# Shaping a minibinder against a YtkA-like domain

Our target was a YtkA-like domain-containing protein, and the sequence used here may represent just one domain of it. The binding site spanned a few strands and their neighboring loops.

Target sequence: MKLKFALLALALLLPSAAAHDTVNAGNAALEWHTDTNEKLQVDADTTLTLTLRVGERVLKAAECRCTLLLYPGAVSPRVRPSVLKTDTDADGNLTAVITVDKPGPYALVVDGRPLKLTDFAPFRATLNLTAAEDVYNN

Starting binder, 78 residues in three helices: DEEERRYYALVRRDAPALVREALAQVAKEMGGREVLTEVVERVVAALAKRWLKEKGLGDEYDLDLSRKLFDAVAAELQ

Predicted starting complex, target first:
């Protein structure tokens, strides 16, 4: 058996990370989805769902002092972001409802902090989101 | 923007002293106990607000400065 074929077969069996919508920040990986085609629907509620992993462990929303900060365009120290209200779904994932009134780019900063400073390394990830008037038309 | 450039310059200059002050205050409040994130957050937020007022900067920088101080303090406490 050639080792080259075994490695290729294993690589082909790895799930494509669902995964086009995964962001890494240090030791953290965030998988994210929206109910509007991975975009923000202008003038309507979009539900964002985050699955959080730190190291090899799936992190439940209750274990995170997570803050979600939505910036129009890019992150800027002088711009005050929208602080999103968060919730937890039945699987323990973090959720937020986002409503925006303008199409274009948005930056969503996810600050993940432990309850006790030693529980996991704090992380910060930025999701680059697009708001569209028609989220299903490219 | 000239004000934003001034903000960055002042933060770069003063951050080491702010981090040292924050570490001292966290140590005082925790008294050797395992450090709670909420204590670090409260300490750096208060320092950020005070410092911004002292420098005549607006409160729109509160979030950015608090975040920078939190990151530095947390890194020191790891």
């Amino acid at each position: 058996m050639k080792l080259k074929f075994a490695l290729l077969a294993l690589a082909l069996l790895l799930p494509s990370a669902a995964a086009h919508d995964t962001v890494n920040a240090g030791n953290a990986a965030l998988e994210w989805h929206t109910d509007t085609n991975e975009k923000l629907q202008v003038d309507a509620d979009t539900t964002l769902t985050l699955t959080l992993r730190v190291g090899e462990r799936v992190l439940k929303a209750a274990e995170c002092r997570c803050t979600l900060l939505l910036y129009p365009g890019a992150v800027s120290p002088r711009v005050r972001p929208s602080v999103l209200k968060t919730d937890t779904d039945a699987d323990g994932n973090l959720t937020a409802v986002i409503t925006v009134d303008k199409p274009g780019p948005y930056a969503l900063v996810v600050d993940g902090r432990p309850l006790k400073l030693t529980d996991f390394a704090p992380f910060r990830a930025t999701l680059n989101l697009t708001a569209a008037e028609d989220v299903y038309n490219n | 923007d000239e004000e934003e450039r001034r903000y960055y310059a002042l933060v770069r200059r003063d951050a080491p002293a702010l981090v040292r002050e924050a570490l001292a205050q966290v140590a005082k409040e925790m008294g050797g106990r395992e450090v709670l994130t909420e204590v670090v957050e409260r300490v750096v937020a208060a320092l950020a607000k005070r410092w911004l007022k002292e420098k005549g900067l607006g409160d729109e920088y509160d979030l950015d400065l608090s975040r920078k101080l939190f990151d530095a303090v947390a890194a020191e406490l790891q």

On the target, the strands contributed Arg65, Asp111, Arg113, Phe123 and Arg124. The loops contributed Ser76 to Arg78, Pro114 to Thr118, Ala121 and Pro122.

Every structure and binding effect here was computed, and only experiments could confirm them. A script chose the swaps, making each design from the best one so far, which we'll call the template.

## Tyr8Asp and Ala45Lys

We began with the binder's first two helices, where Tyr8 grazed target Pro77 and Ala45 had no steady target contact. Predicted binding improved, and this design became the template. Neither new side chain held a contact with the target, so the interface offered no explanation.

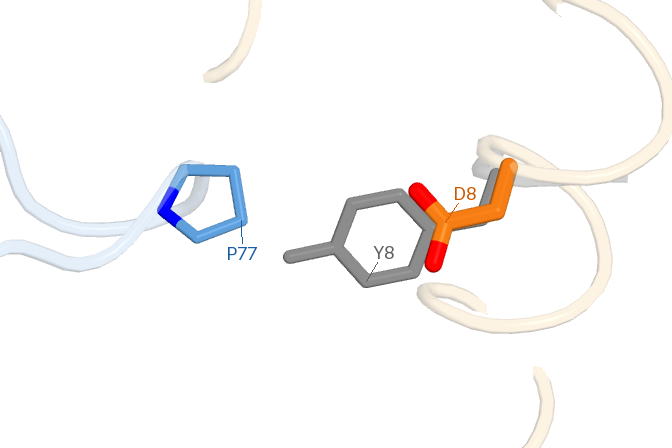
Tyr8Asp near target Pro77, with the old side chain in gray, the new one in orange and target residues in blue. In every panel, a dashed line is a polar contact in that particular model; a bond that most other predictions lack is treated as absent in the text.

## Ala74Glu and Gln78Trp

Ala74, in the binder's third helix, rested on target Leu117, while the terminal Gln78 brushed target Leu117 and Thr118. Predicted affinity was much lower, and the template stayed. Glu74 lay against target Leu117 and Pro122, Trp78 only skimmed Thr118, and binder Phe70 lost Pro122. A charge on that nonpolar patch may have been costly, though the tryptophan could share the blame.

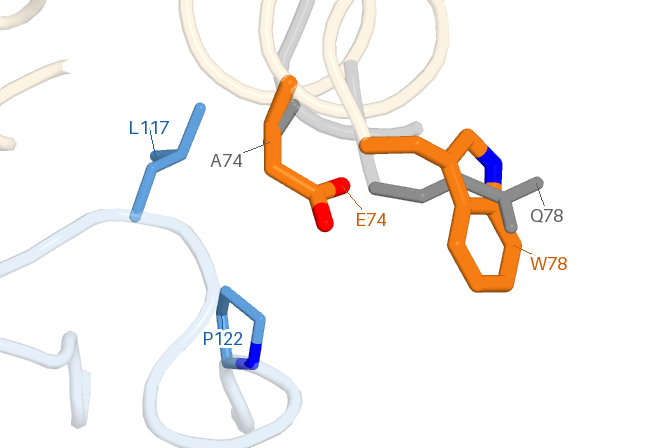
Gln78Trp and Ala74Glu with target Leu117 and Pro122.

## Asp71Phe

Asp71, also in the third helix, formed a salt bridge with target Arg124. Swapping it improved predicted binding, and Phe71 was carried forward. The ring packed against target Asp111, Pro122, Phe123 and Arg124. Because this swap came alone, we can credit it: broad packing was probably worth more here than one ion pair, which competes with water.

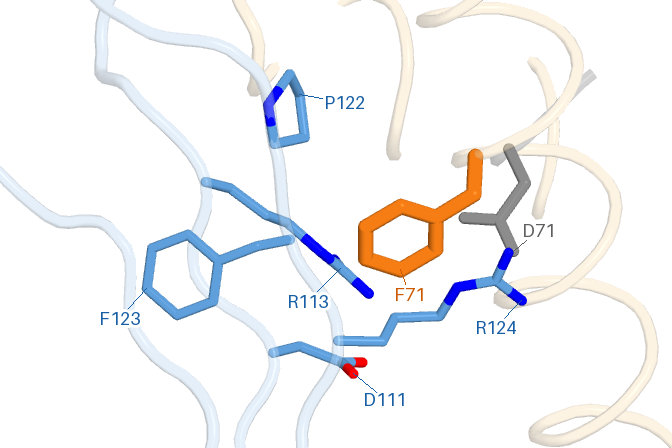
Asp71Phe among target Asp111, Arg113, Pro122, Phe123 and Arg124.

## Glu3Tyr, Glu38Gln, Glu41Gly and Arg67Tyr

Binder Glu3 paired with target Arg78. In the second helix, Glu38 grazed target Arg65, and Glu41 bridged Arg65 and Arg113. In the third, Arg67 packed on target Leu69 and paired with Asp111, close to the like-charged Arg113.

Predicted binding was sharply reduced, so none was kept. Tyr3 and Tyr67 lay against target Arg78 and Arg124, respectively, while Gln38 and Gly41 made only glancing contacts. Losing the salt bridges was a plausible cause, and glycine can also loosen a helix.

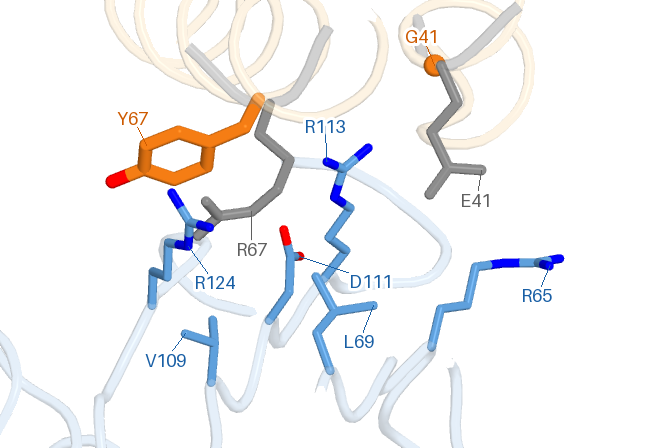
Arg67Tyr and Glu41Gly with target Arg65, Leu69, Asp111, Arg113 and Arg124.

## Glu41Ala, Phe70Trp, Leu77Asn and Gln78Ser

Besides Glu41 and its two arginine partners, this design altered the binder's far end. Phe70 packed on target Arg113 and Pro122, Leu77 met target Leu117, and Gln78 hydrogen-bonded to that leucine's backbone. Predicted affinity fell far below the template's, and the swaps were dropped. The complex could not be modelled reliably, so we had no new contacts to inspect and no single swap to blame.

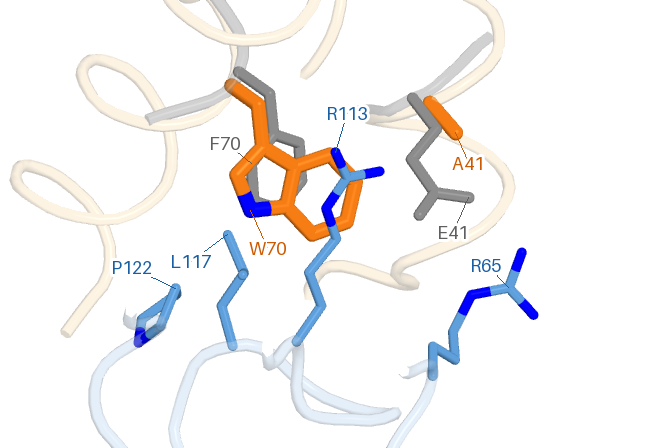
Phe70Trp and Glu41Ala laid onto the earlier design's pose, with target Arg65, Arg113, Leu117 and Pro122.

## Tyr61Met and Arg67Ala

Tyr61, in the binder's third helix, packed on target Pro77 and Arg78 and hydrogen-bonded to the latter. Arg67 still sat by target Leu69, Asp111 and Arg113. Predicted binding was essentially unchanged, and the template remained. Met61 retained packing on target Arg78, Ala67 hardly reached the target, and binder Asp62 gained a salt bridge to target Arg80. Perhaps Arg67's attraction and repulsion had roughly cancelled.

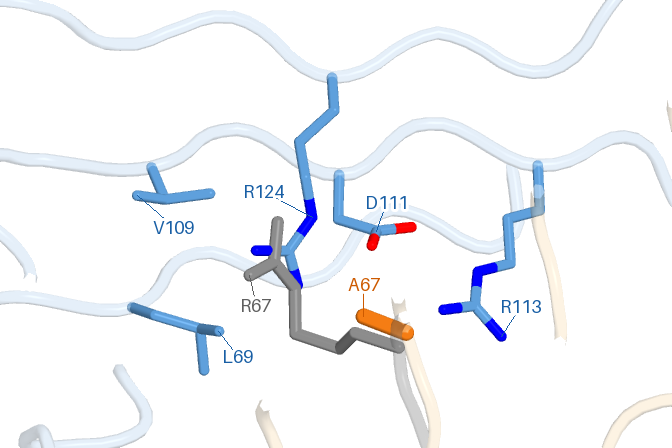
Arg67Ala with target Leu69, Asp111, Arg113 and Arg124.

## Leu63Gln and Phe70Trp

In the same helix, Leu63 lay on target Leu69 and Pro81, and Phe70 on target Arg113 and Pro122. This pair greatly reduced predicted binding and was discarded. Gln63 kept only Leu69, while Trp70 added Leu117 to the old ring's partners and binder Arg67 came near the like-charged target Arg124. The larger ring may have disturbed the fit, but its effect could not be separated from the glutamine's.

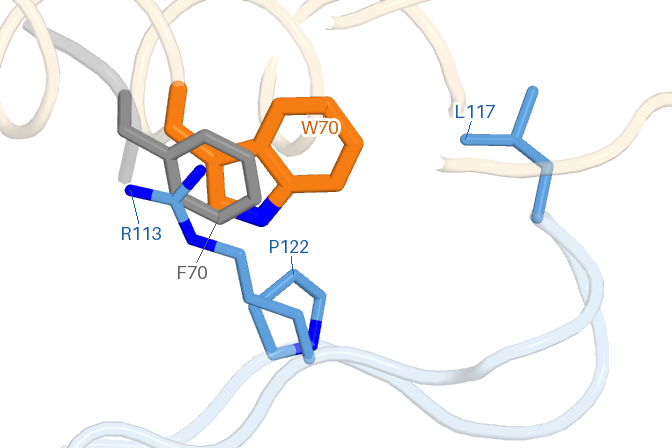
Phe70Trp with target Arg113, Leu117 and Pro122.

## Val35Ile, Leu47Ile, Arg67Asp and Phe71Trp

Val35, in a binder loop, packed on target Leu117 and shared a backbone hydrogen bond with it. Leu47 had no steady contact, Arg67 paired with target Asp111, and Phe71 covered target Asp111, Pro122, Phe123 and Arg124.

Predicted affinity was lower, leaving the template in place. Both isoleucines behaved like their predecessors. Asp67 bridged target Arg113 and Arg124, though near the like-charged Asp111, and Trp71 lost the packing on Asp111. A poorer ring fit was one possible reason.

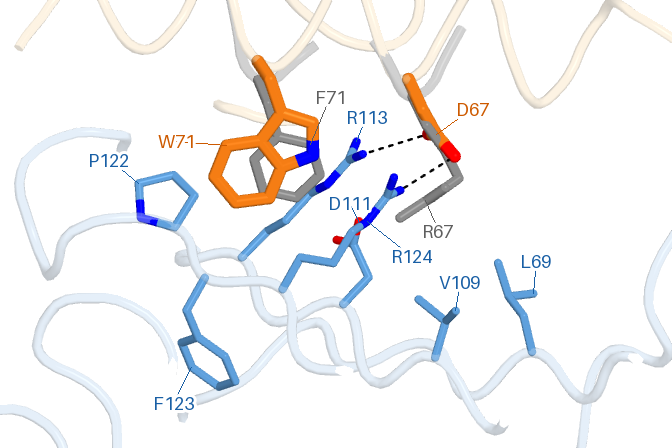
Phe71Trp and Arg67Asp with target Asp111, Arg113, Pro122, Phe123 and Arg124.

## Glu60Trp, Arg67Lys, Phe71Tyr and Gln78Met

Binder Glu60 leaned on target Arg78, Arg67 paired with Asp111, Phe71 occupied its patch by Pro122, and Gln78 bonded to the Leu117 backbone. Predicted binding dropped steeply, and nothing carried forward.

Trp60 still met target Arg78, and Tyr71 even added hydrogen bonds to target Asp111 and the Phe123 backbone. However, Lys67 lost the salt bridge and sat against the positive target Arg124, while Met78 traded its hydrogen bond for packing on Ala121 and Pro122. Those costs may have outweighed the new bonds.

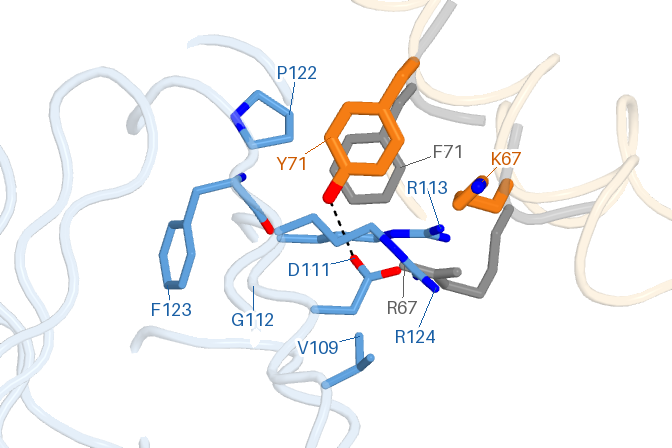
Phe71Tyr and Arg67Lys with target Asp111, Arg113, Pro122, Phe123 and Arg124.

## Glu4Tyr, Glu41Arg, Glu60Tyr and Tyr61Leu

Binder Glu4, Glu60 and Tyr61 surrounded target Pro77 and Arg78, while Glu41 held target Arg65 and Arg113. The design had far lower predicted affinity and was set aside. No dependable binding geometry emerged, so we can only speculate, but replacing three acids, one with arginine, probably suited this positive surface poorly.

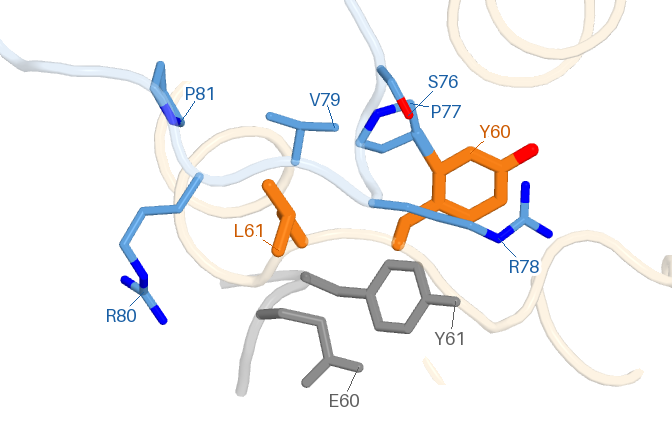
Tyr61Leu and Glu60Tyr beside the target stretch from Ser76 to Pro81.

## Gln25Ala, Arg33Gln, Glu34Pro and Arg67Asp

Binder Gln25 and Arg33 had no steady target contacts. The loop residue Glu34 paired with target Lys116 and hydrogen-bonded to Thr118, close to the like-charged Asp119. Arg67 remained between target Asp111 and Arg113.

Predicted binding improved, giving us a new template. Ala25 and Gln33 stayed clear of the target, and Pro34 just brushed Lys116. Asp67 bridged target Arg113 and Arg124, despite Asp111 nearby. That charge match may have helped, as might a stiffer loop. Yet Asp67 had also appeared in a design with lower predicted affinity, so its own contribution remained uncertain.

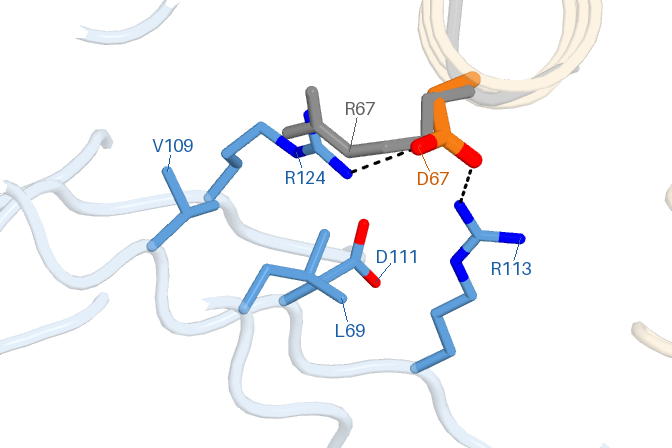
Arg67Asp with target Leu69, Asp111, Arg113 and Arg124.

## Leu63Asn

By now, binder Leu63 packed only on target Pro81. The swap left predicted binding about the same and was not adopted. Asn63 merely grazed target Arg80, suggesting that the leucine's packing had contributed little.

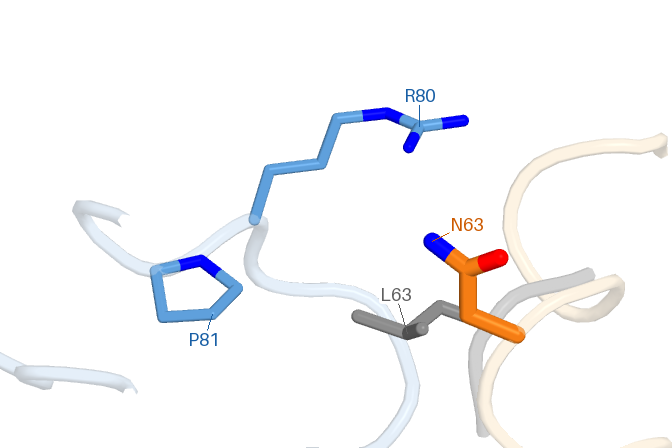
Leu63Asn near target Arg80 and Pro81.

## Arg12Lys

Arg12, in the binder's first helix, had no lasting target contact. Predicted affinity held steady, and so did the template. Lys12 kept the charge and also stayed off the target, which probably explained the indifference.

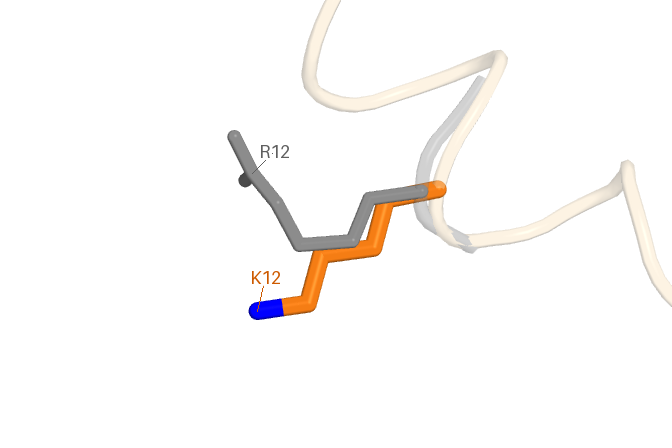
Arg12Lys, with no target residue close enough to draw.

## Tyr61Trp

Binder Tyr61 still packed on target Pro77 and Arg78, with a hydrogen bond to the arginine. With tryptophan, predicted binding was effectively unchanged, and tyrosine stayed. Trp61 preserved both packing contacts without the hydrogen bond, so that bond appeared dispensable.

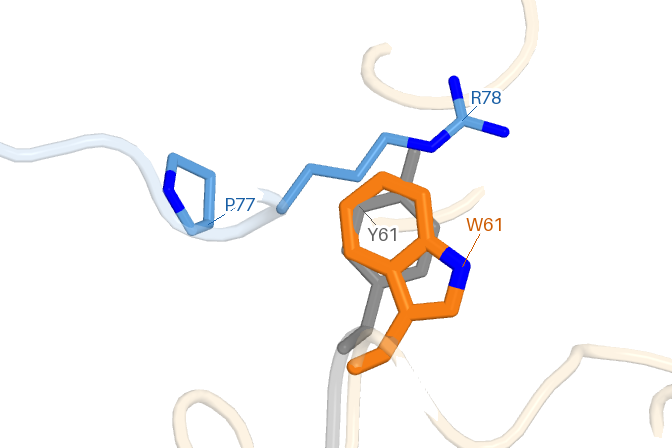
Tyr61Trp against target Pro77 and Arg78.

## Glu38Gly, Leu63Met, Phe71Leu and Leu77Tyr

Binder Glu38 skimmed target Arg65, Leu63 met Pro81, Phe71 spanned its patch, and Leu77 rested on Leu117. Together the swaps reduced predicted binding, and we kept the template. Gly38, Met63 and Tyr77 retained their predecessors' partners, but Leu71 reached only target Pro122 and Arg124. Losing the ring's wider coverage was a likely contributor, though it was not isolated.

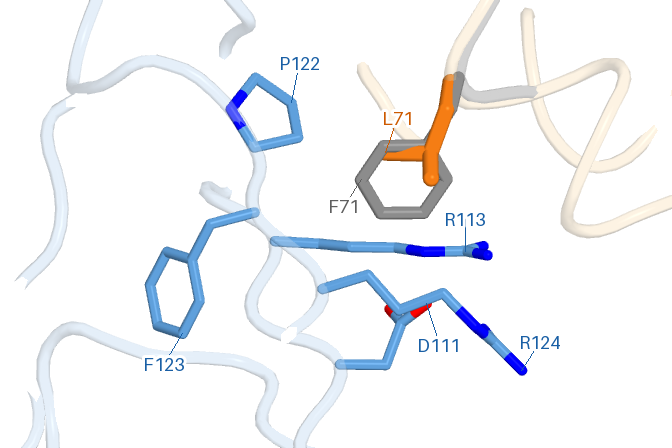
Phe71Leu with target Asp111, Arg113, Pro122, Phe123 and Arg124.

## Val43Arg, Ala46Pro, Leu47Ile and Leu63Asn

Val43, Ala46 and Leu47, in the binder's second helix, made no steady target contacts, while Leu63 touched target Pro81. Predicted affinity was higher, and this design became the template.

None of the new residues held a target contact, but binder Glu4 gained a hydrogen bond to target Ser76 and a salt bridge to Arg78. Since Leu63Asn alone had been neutral, the second-helix swaps may have shifted how the binder sat. The contacts could not say which mattered.

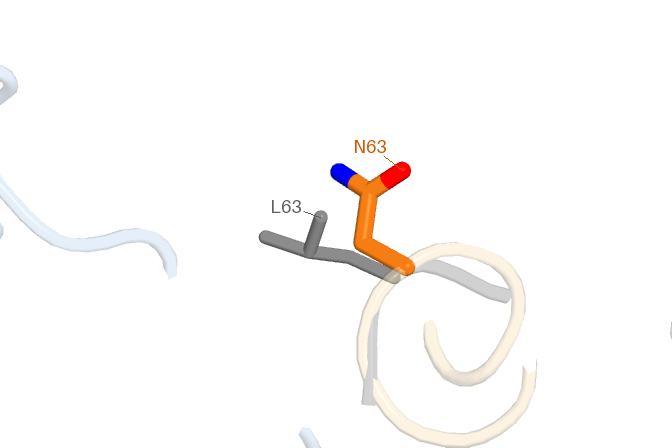
Leu63Asn, with the old binder laid onto the new pose and no target residue close enough to draw.

## The resulting design

That last template was the best overall, with a confidently modelled interface and much higher predicted affinity than the start. It carried Tyr8Asp, Gln25Ala, Arg33Gln, Glu34Pro, Val43Arg, Ala45Lys, Ala46Pro, Leu47Ile, Leu63Asn, Arg67Asp and Asp71Phe.

Final sequence: DEEERRYDALVRRDAPALVREALAAVAKEMGGQPVLTEVVERRVKPIAKRWLKEKGLGDEYDNDLSDKLFFAVAAELQ

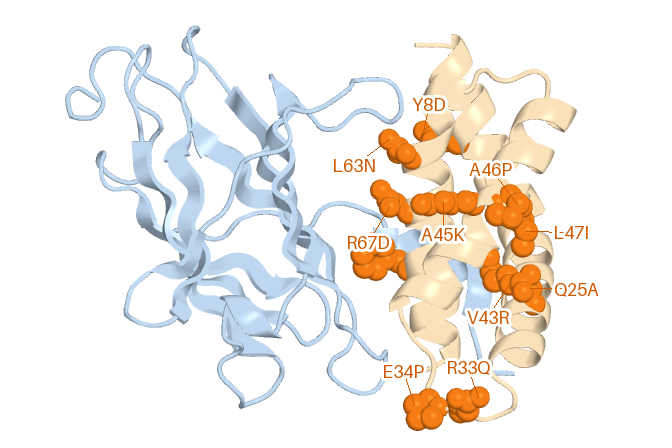
The whole final complex, with the target pale blue, the binder pale orange and side chains that differ from the start as orange spheres.

## What this target wants

The predictions favored nonpolar packing surrounded by acids. The clearest evidence was for phenylalanine at binder position 71, against target Asp111 and Pro122 to Arg124. Beside it, binder Phe70, Ala74 and Leu77 covered target Pro122 and Leu117, while Val35 and Thr37 made backbone hydrogen bonds to the loop carrying Leu117.

The favored design placed binder Asp1, Glu3 and Glu4 by target Arg78, Glu41 by Arg65 and Arg113, and Asp67 by Arg113 and Arg124. Position 61 accepted several large side chains, and position 63 needed no target contact.

The predictions argued against removing the acid at binder position 41, enlarging Phe70, replacing Phe71 or Gln78, and putting a charge at 74. Each warning came from swaps made in combination, so these are cautions rather than isolated effects.